The target was a TlpA disulfide reductase family protein from Dasania: MIIRLSLALLLAASLSACEQASNSAKTATANTDFSAYQGQWLFINYWASWCKPCIEEIPELNHFAQQQAGKAQVFAVNFDGLQGAALQQQAQKFAINYHVLEQDPAPSLNHAIPIALPTTYVYNPQGKLHKTLLGPQTIASLQAAMQ

The starting design was a 67-residue minibinder: DDEYFIERFRDLLPDDAEVEKRYVYYSENGDGEAIVDVKYKDGSRKRYYLYYDPERGKLLIFFIYDN

The predicted pose of the binder on its target:
Amino acid sequence: MIIRLSLALLLAASLSACEQASNSAKTATANTDFSAYQGQWLFINYWASWCKPCIEEIPELNHFAQQQAGKAQVFAVNFDGLQGAALQQQAQKFAINYHVLEQDPAPSLNHAIPIALPTTYVYNPQGKLHKTLLGPQTIASLQAAMQ
Amino acid sequence: DDEYFIERFRDLLPDDAEVEKRYVYYSENGDGEAIVDVKYKDGSRKRYYLYYDPERGKLLIFFIYDN
């Protein structure tokens, strides 16, 4: 007696690797929805790889962002408009550890595209432009900008 | 224009800030360097070390000294 075909194919294809988000996208390139940061200070820092004072201030910005977690957020905007892998590679090369934006937020936040580098636009917890910081900043000057 | 980039820097400051040029240099390639003192309305003073990049048409601010 021929036993034919009752192998019910248990398609366990529902166990495709449960993929919690790859941890790589947050630190180098991100499009940030600023509504997630309502009630916090926003520091929008413009930089370029050819801007020596921009590169020199990065450690101060990294430390500030870490110290002020929950009160303030720091965002890097590449002045040359780099995107994708090129942006990620430069952000890694210069050890930018705060948010890296792929799009210039100037149209959305309504500030001018800067003519001087580095420039940091400071938005208060109500989303209003509070200060424009010209030139390289320190932890102390960044903290003072929240007053 | 020999002072173009200093005027562009002045436009970034409050209207009532006083700007004094301490040093200005232009190269034959159009690069600019300047040291400017700024006196703000509140009496505070800052010294800026500026570089003008003619290829990009941008200012770099290298140093800020508070007085």

The site lay mostly in the target's loops, around Trp50 to Pro53, Ile115 to Leu117, and Gly135 and Pro136, with Leu134 on an adjoining strand. The binder laid its fourth strand along this surface, making backbone hydrogen bonds from its Leu59 to target Ile115 and Leu117, and from its Ile61 to Leu117. The strand's side chains covered largely nonpolar residues, flanked by the binder's first helix and one of its loops.

All structures and binding effects described here were computed, and none was measured. Each step mutated the best design so far, called the reference, and was compared with it.

The first step was L60V, at a leucine of the binder's fourth strand that rested against target Trp50 and Cys51. The predicted effect was negative. Valine kept Trp50 but exchanged Cys51 for Pro53, and farther along the strand binder Ile64 lost target Pro136. The shorter, β-branched side chain may have seated the strand differently, so that a local change was felt several residues away.

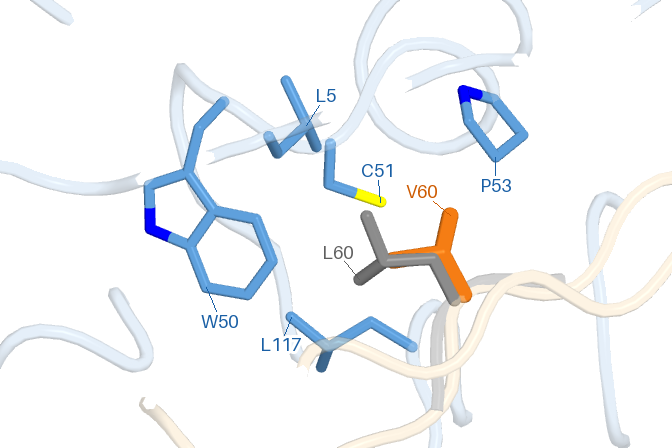
L60V beside target Trp50, Cys51 and Pro53, with the old binder laid onto the new pose, the old side chain gray, the new one orange and target residues blue. Here and below, any dashes link polar atoms that lie close in one sampled model; the discussion ignores those that don't recur across predictions.

R56I replaced an arginine in a binder loop that lay against target Trp50. This had a strongly negative predicted effect, and the binder could no longer be placed on the target with confidence. Arginine can lay its long chain and flat, charged end over an indole ring, an arrangement that isoleucine probably could not reproduce.

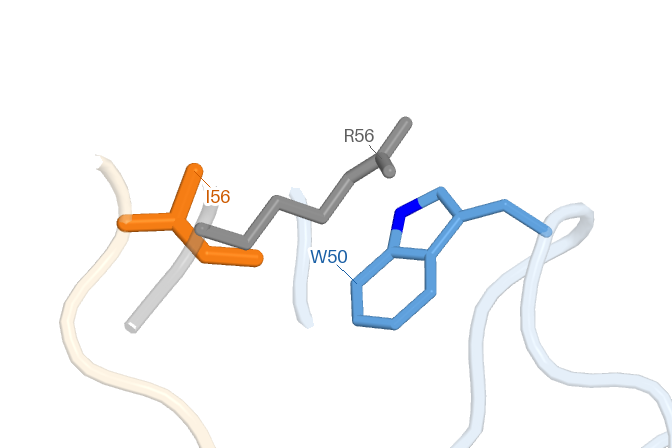
R56I and target Trp50 in close-up.

Next came L13M, at a binder loop residue that only grazed target Leu134. The predicted effect was negative, so leucine stayed. Methionine made the same marginal contact, while binder Ile64 came away from target Gly135 and Pro136. That loss may have mattered, although the contacts at position 13 did not explain how it arose.

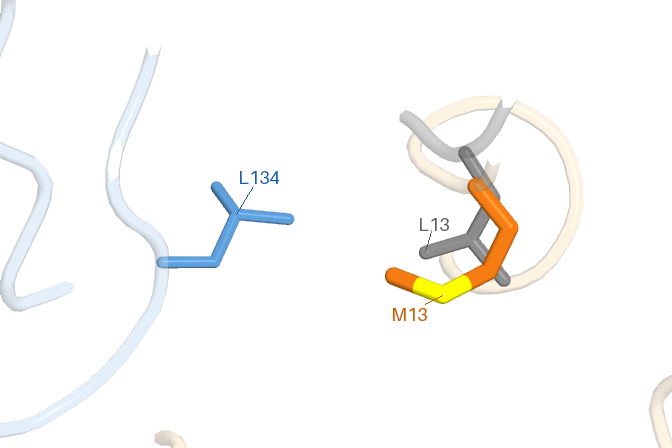
L13M near target Leu134.

G57D and F62L were made together in the fourth strand. Binder Gly57 had no consistent partner on the target, and Phe62 lay against target Lys52 and Pro53. The pair had a positive predicted effect, and this design became the reference. Asp57 likewise found no steady partner, while Leu62 touched only Pro53. A smaller aliphatic group may have suited the proline ring, or the aspartate may have acted on the binder's own conformation or charge, but the two contributions could not be separated.

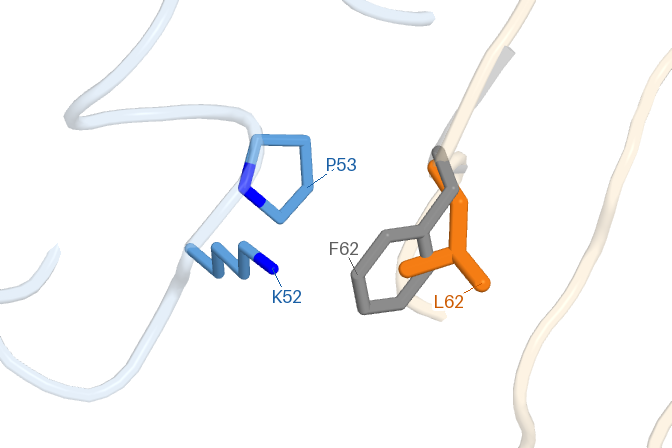
F62L with target Lys52 and Pro53.

On that background, R8H and L12W altered the binder's first helix, where Arg8 touched target Ile115 and Leu12 touched both Ile115 and Leu134. The predicted effect was large and negative. His8 scarcely reached Ile115, whereas Trp12 kept the leucine's partners and spread onto target Ile113, Pro114, Tyr121 and Thr132. The broader footprint did not make a better design, perhaps because the indole crowded the helix against the target or because the arginine's contact was missed.

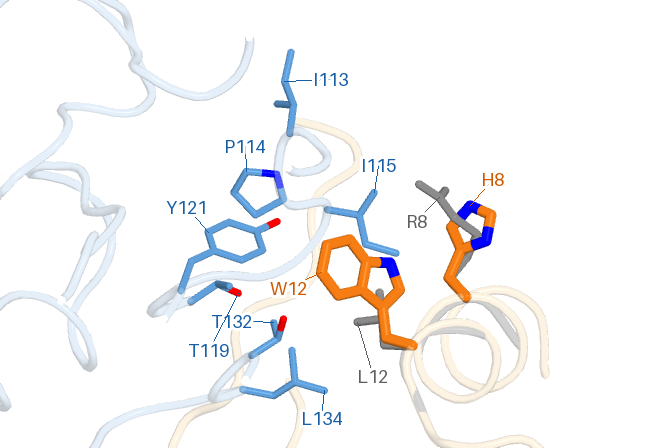
L12W and R8H with target residues including Ile115, Tyr121 and Leu134, the old binder laid onto the new pose.

The following step combined I61K with F63W. Binder Ile61 sat among target Ala116, Leu134, Gly135 and Pro136 and hydrogen-bonded to the backbone of Leu117, while Phe63 just brushed Pro136. The predicted effect proved strongly negative. The binder shifted, bringing Lys61 to target Trp50 and Trp63 to Lys52 and Pro53. Binder Lys58 lost Ile115, and Leu59 lost both its hydrogen bond to Ile115 and its contact with Ala116. Burying a charge in the isoleucine's nonpolar niche would be costly and plausibly displaced the strand, though the tryptophan may have contributed.

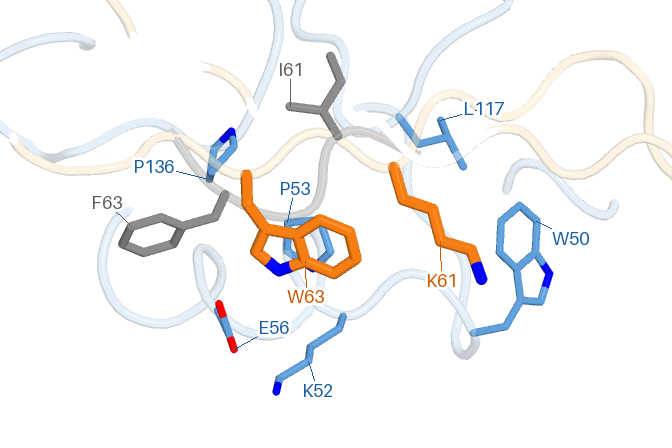
I61K and F63W with target Trp50, Lys52, Pro53, Leu117 and Pro136, the old binder superposed on the new pose.

F9Y, at a residue of the first helix that skimmed target Leu134, was paired with R56E, at the arginine on target Trp50. Together they had a strongly negative predicted effect and gave no reliable model of the complex. A carboxylate is a poor partner for the electron-rich face of an indole, which made the charge reversal a reasonable suspect, but the tyrosine's share remained unknown.

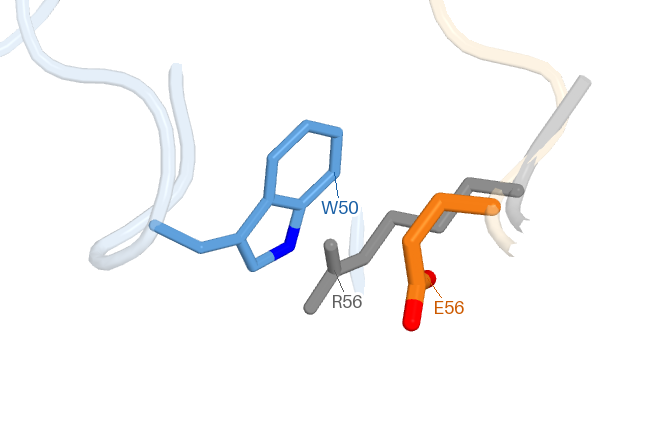
R56E beside target Trp50, with the variant laid onto the earlier design's pose.

R8W put a tryptophan in the first helix, in place of the arginine that leaned on target Ile115. Here the predicted effect was strongly negative, and the binder's position became uncertain. Although Ile115 is hydrophobic, a rigid ring system may not have fitted where a flexible arginine could lie alongside it and leave its charge in water.

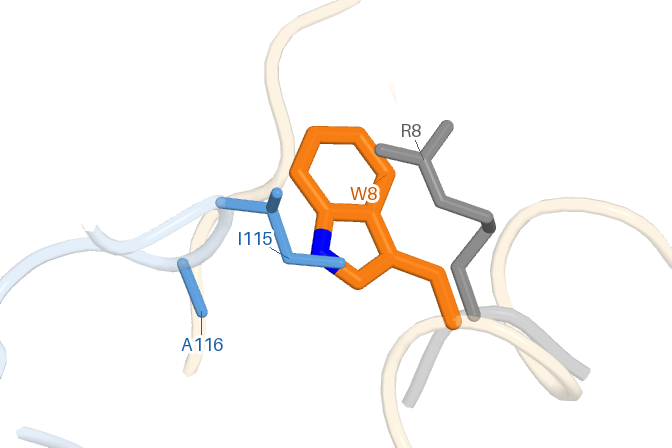
R8W near target Ile115 and Ala116, with the variant superposed on the earlier pose.

I61D changed only the isoleucine that nestled among target Ala116, Leu134, Gly135 and Pro136. The result was a large negative predicted effect, with no dependable binding arrangement. Aspartate would have had to shed its water with no countercharge among those neighbours, and that penalty could also have disturbed the backbone pairing with target Leu117.

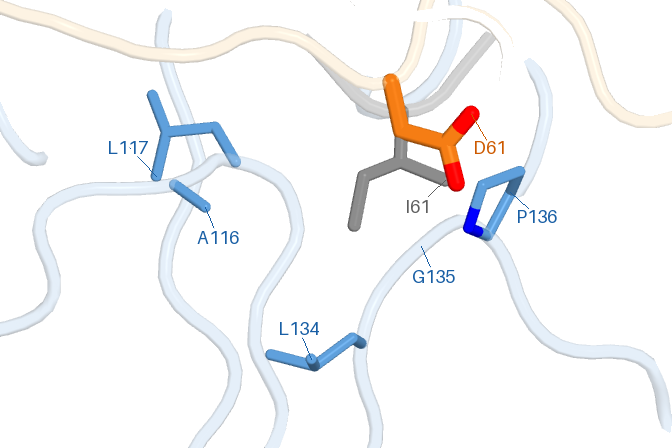
I61D among target Ala116, Leu117, Leu134, Gly135 and Pro136.

L60M and I61H then changed adjacent strand residues, the leucine on target Trp50 and Cys51 and the isoleucine facing Ala116 and Leu134 to Pro136. Their predicted effect was strongly negative, and the complex could not be modelled with confidence. A flat, polar imidazole seemed a poor substitute for isoleucine, in line with the aspartate result, although methionine may have added its own cost.

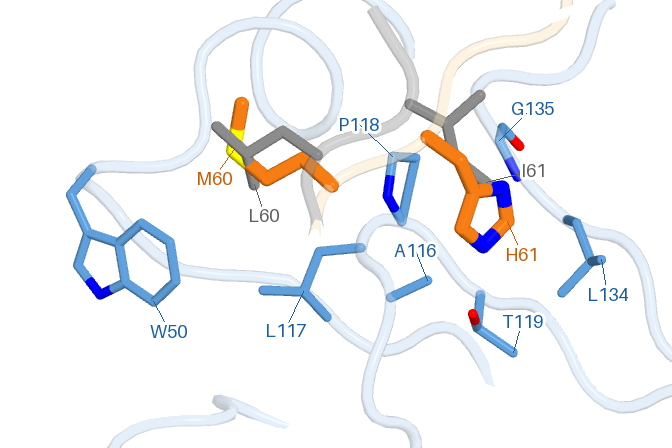
I61H and L60M with target residues including Trp50, Ala116, Leu117 and Leu134, the variant laid onto the earlier pose.

Another step joined L12I, at the helix residue touching target Ile115 and Leu134, with R56F, at the loop residue touching Trp50. The predicted effect was negative by a wide margin. Yet both new side chains kept the same target partners, so the contacts did not account for the outcome. Isoleucine's weaker preference for helices and the loss of the arginine's charge were both possible causes.

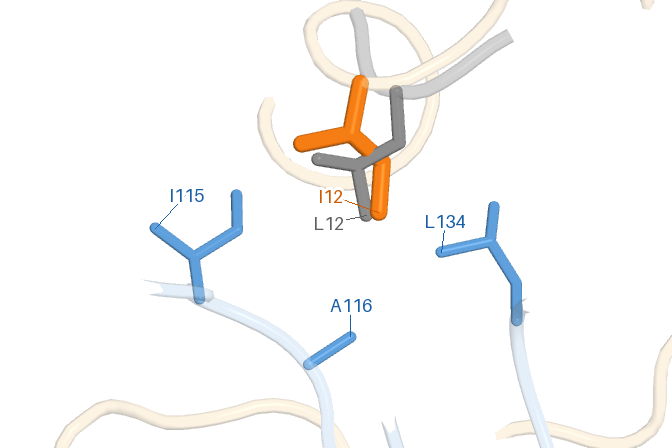
L12I with target Ile115, Ala116 and Leu134.

R56N and I64M lay at opposite ends of the contacting segment, where binder Arg56 met target Trp50 and Ile64 met Gly135 and Pro136. A strongly negative predicted effect followed, and no trustworthy placement emerged. Asparagine may have been too short to cover the indole, and methionine is more flexible than isoleucine. Neither was isolated here, but the result agreed with the earlier signs that position 56 favored arginine.

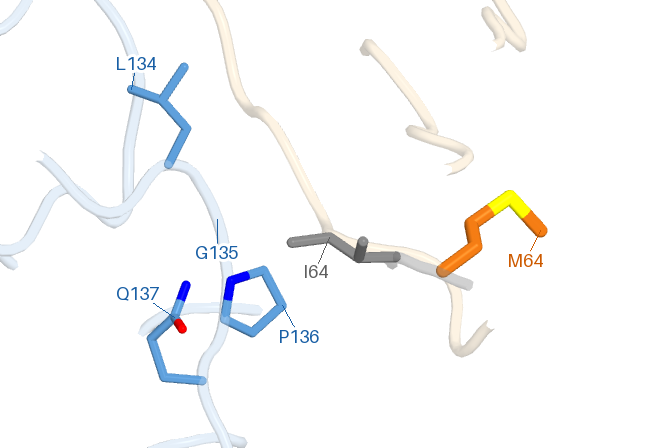
I64M beside target Leu134, Gly135, Pro136 and Gln137, with the variant set on the earlier pose.

L62W enlarged the leucine that had entered with G57D and rested on target Pro53. Its predicted effect was negative, and Leu62 was retained. The tryptophan touched Lys52 as well as Pro53 and formed a hydrogen bond to the target's Glu56, but binder Ile61 lost Pro136 and Ile64 lost Gly135. Accommodating the large ring appeared to buy local contacts at the expense of the strand's fit elsewhere.

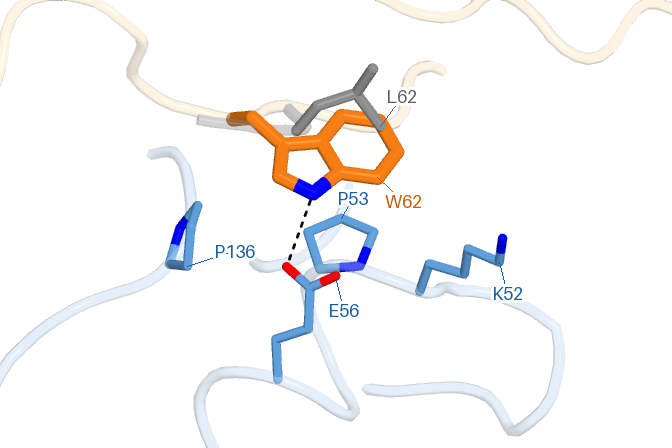
L62W with target Lys52, Pro53, Glu56 and Pro136.

L59V and I61S changed the binder residues that paired with the target's backbone. Leu59 also touched target Ala116, as did Ile61, which reached on to Leu134, Gly135 and Pro136. The predicted effect was heavily negative, leaving the binding mode unresolved. Both replacements could in principle make the same backbone hydrogen bonds, so smaller side chains, one of them polar, probably failed to supply the packing that supported those bonds.

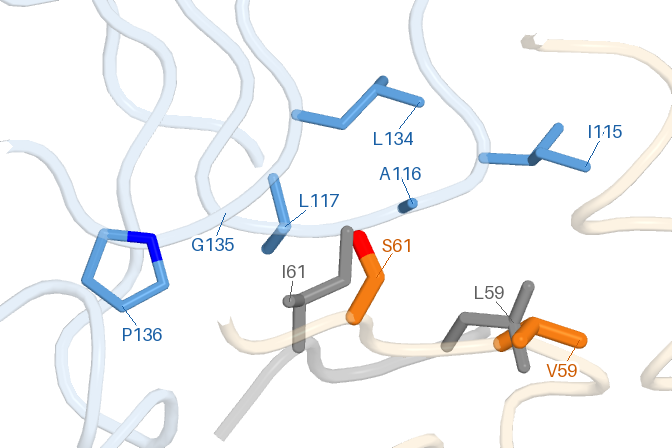
I61S and L59V with target Ile115 to Leu117 and Leu134 to Pro136, the variant overlaid on the earlier pose.

L60Y introduced an aromatic ring at the binder leucine that contacted target Trp50 and Cys51. This mutation had a large negative predicted effect, and no convincing complex was obtained. Tyrosine was probably too bulky for the space. Taken with the milder loss from valine, this suggested a site that suited leucine's particular length and shape.

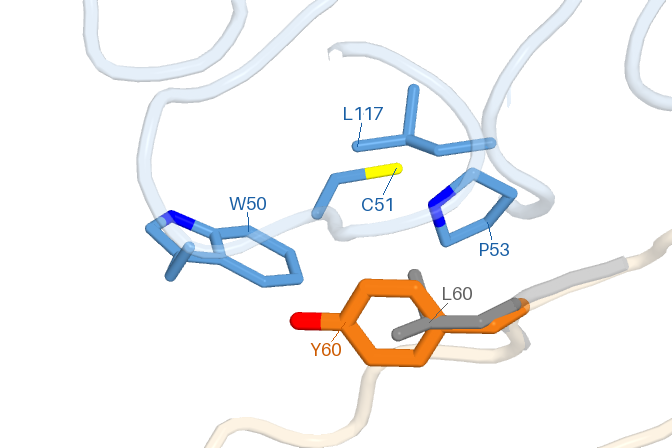
L60Y near target Trp50, Cys51, Pro53 and Leu117, with the variant laid onto the earlier pose.

K58M replaced a lysine of the fourth strand that lay among target Trp50, Phe79 and Ile115. The predicted effect was strongly positive, making this design the reference. Methionine kept those partners and added Ala116 and Leu117. The lysine had presumably been using its hydrocarbon stem in this nonpolar pocket, and methionine offered similar reach and flexibility without a charge to accommodate.

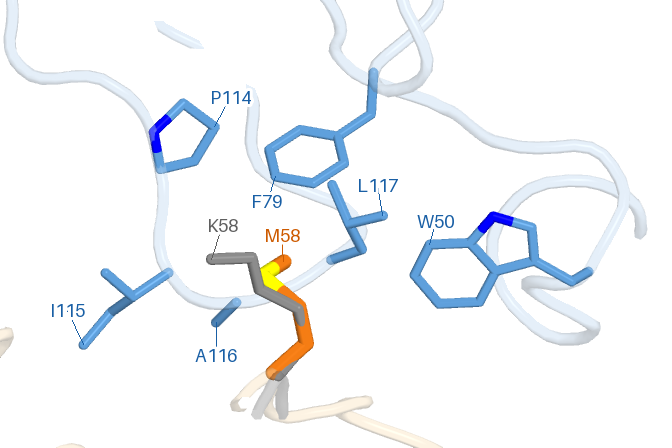
K58M among target Trp50, Phe79, Ile115, Ala116 and Leu117.

The best design overall carried G57D, K58M and F62L, and was predicted to be far better than the start, with a confidently modelled interface. Its sequence was: DDEYFIERFRDLLPDDAEVEKRYVYYSENGDGEAIVDVKYKDGSRKRYYLYYDPERDMLLILFIYDN

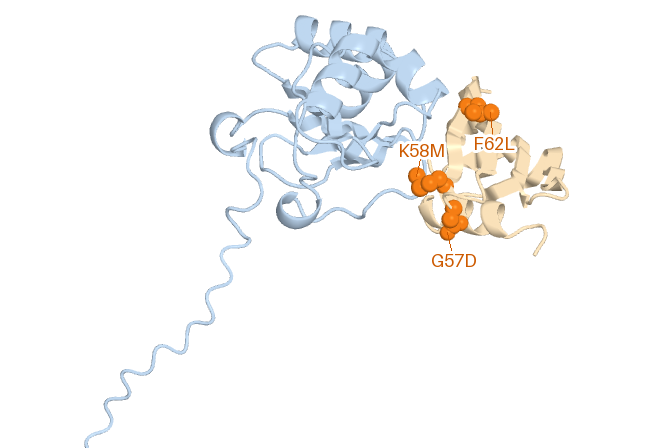
The whole final complex, with the target pale blue, the binder pale orange and the side chains changed by G57D, K58M and F62L as orange spheres.

For this target, the predictions favored a binder strand paired with the backbone of Ile115 and Leu117 through positions 59 and 61, and lined with medium-sized nonpolar side chains. The clearest gain came from methionine at binder position 58, in the pocket by target Trp50 and Phe79. Leucine was preferred at 60, against Trp50 and Cys51, and isoleucine at 61, between Ala116 and the Leu134 to Pro136 segment. Leucine at 62 did better than tryptophan over target Pro53, though its advantage over phenylalanine was seen only alongside Asp57. Binder Leu59 and Ile64 completed the strand's packing and Leu12 covered target Ile115 and Leu134, but none of these was mutated alone. At the margins, the predictions favored keeping binder Arg56 on Trp50 and Arg8 on Ile115.

They argued against charged or polar residues at 61, large aromatic rings at 8, 60 and 62, and shortening the side chain at 60. Added contacts accompanied a predicted gain when the strand kept its existing packing and the new side chain matched a nonpolar pocket, whereas bulk that merely reached more of the target did not help.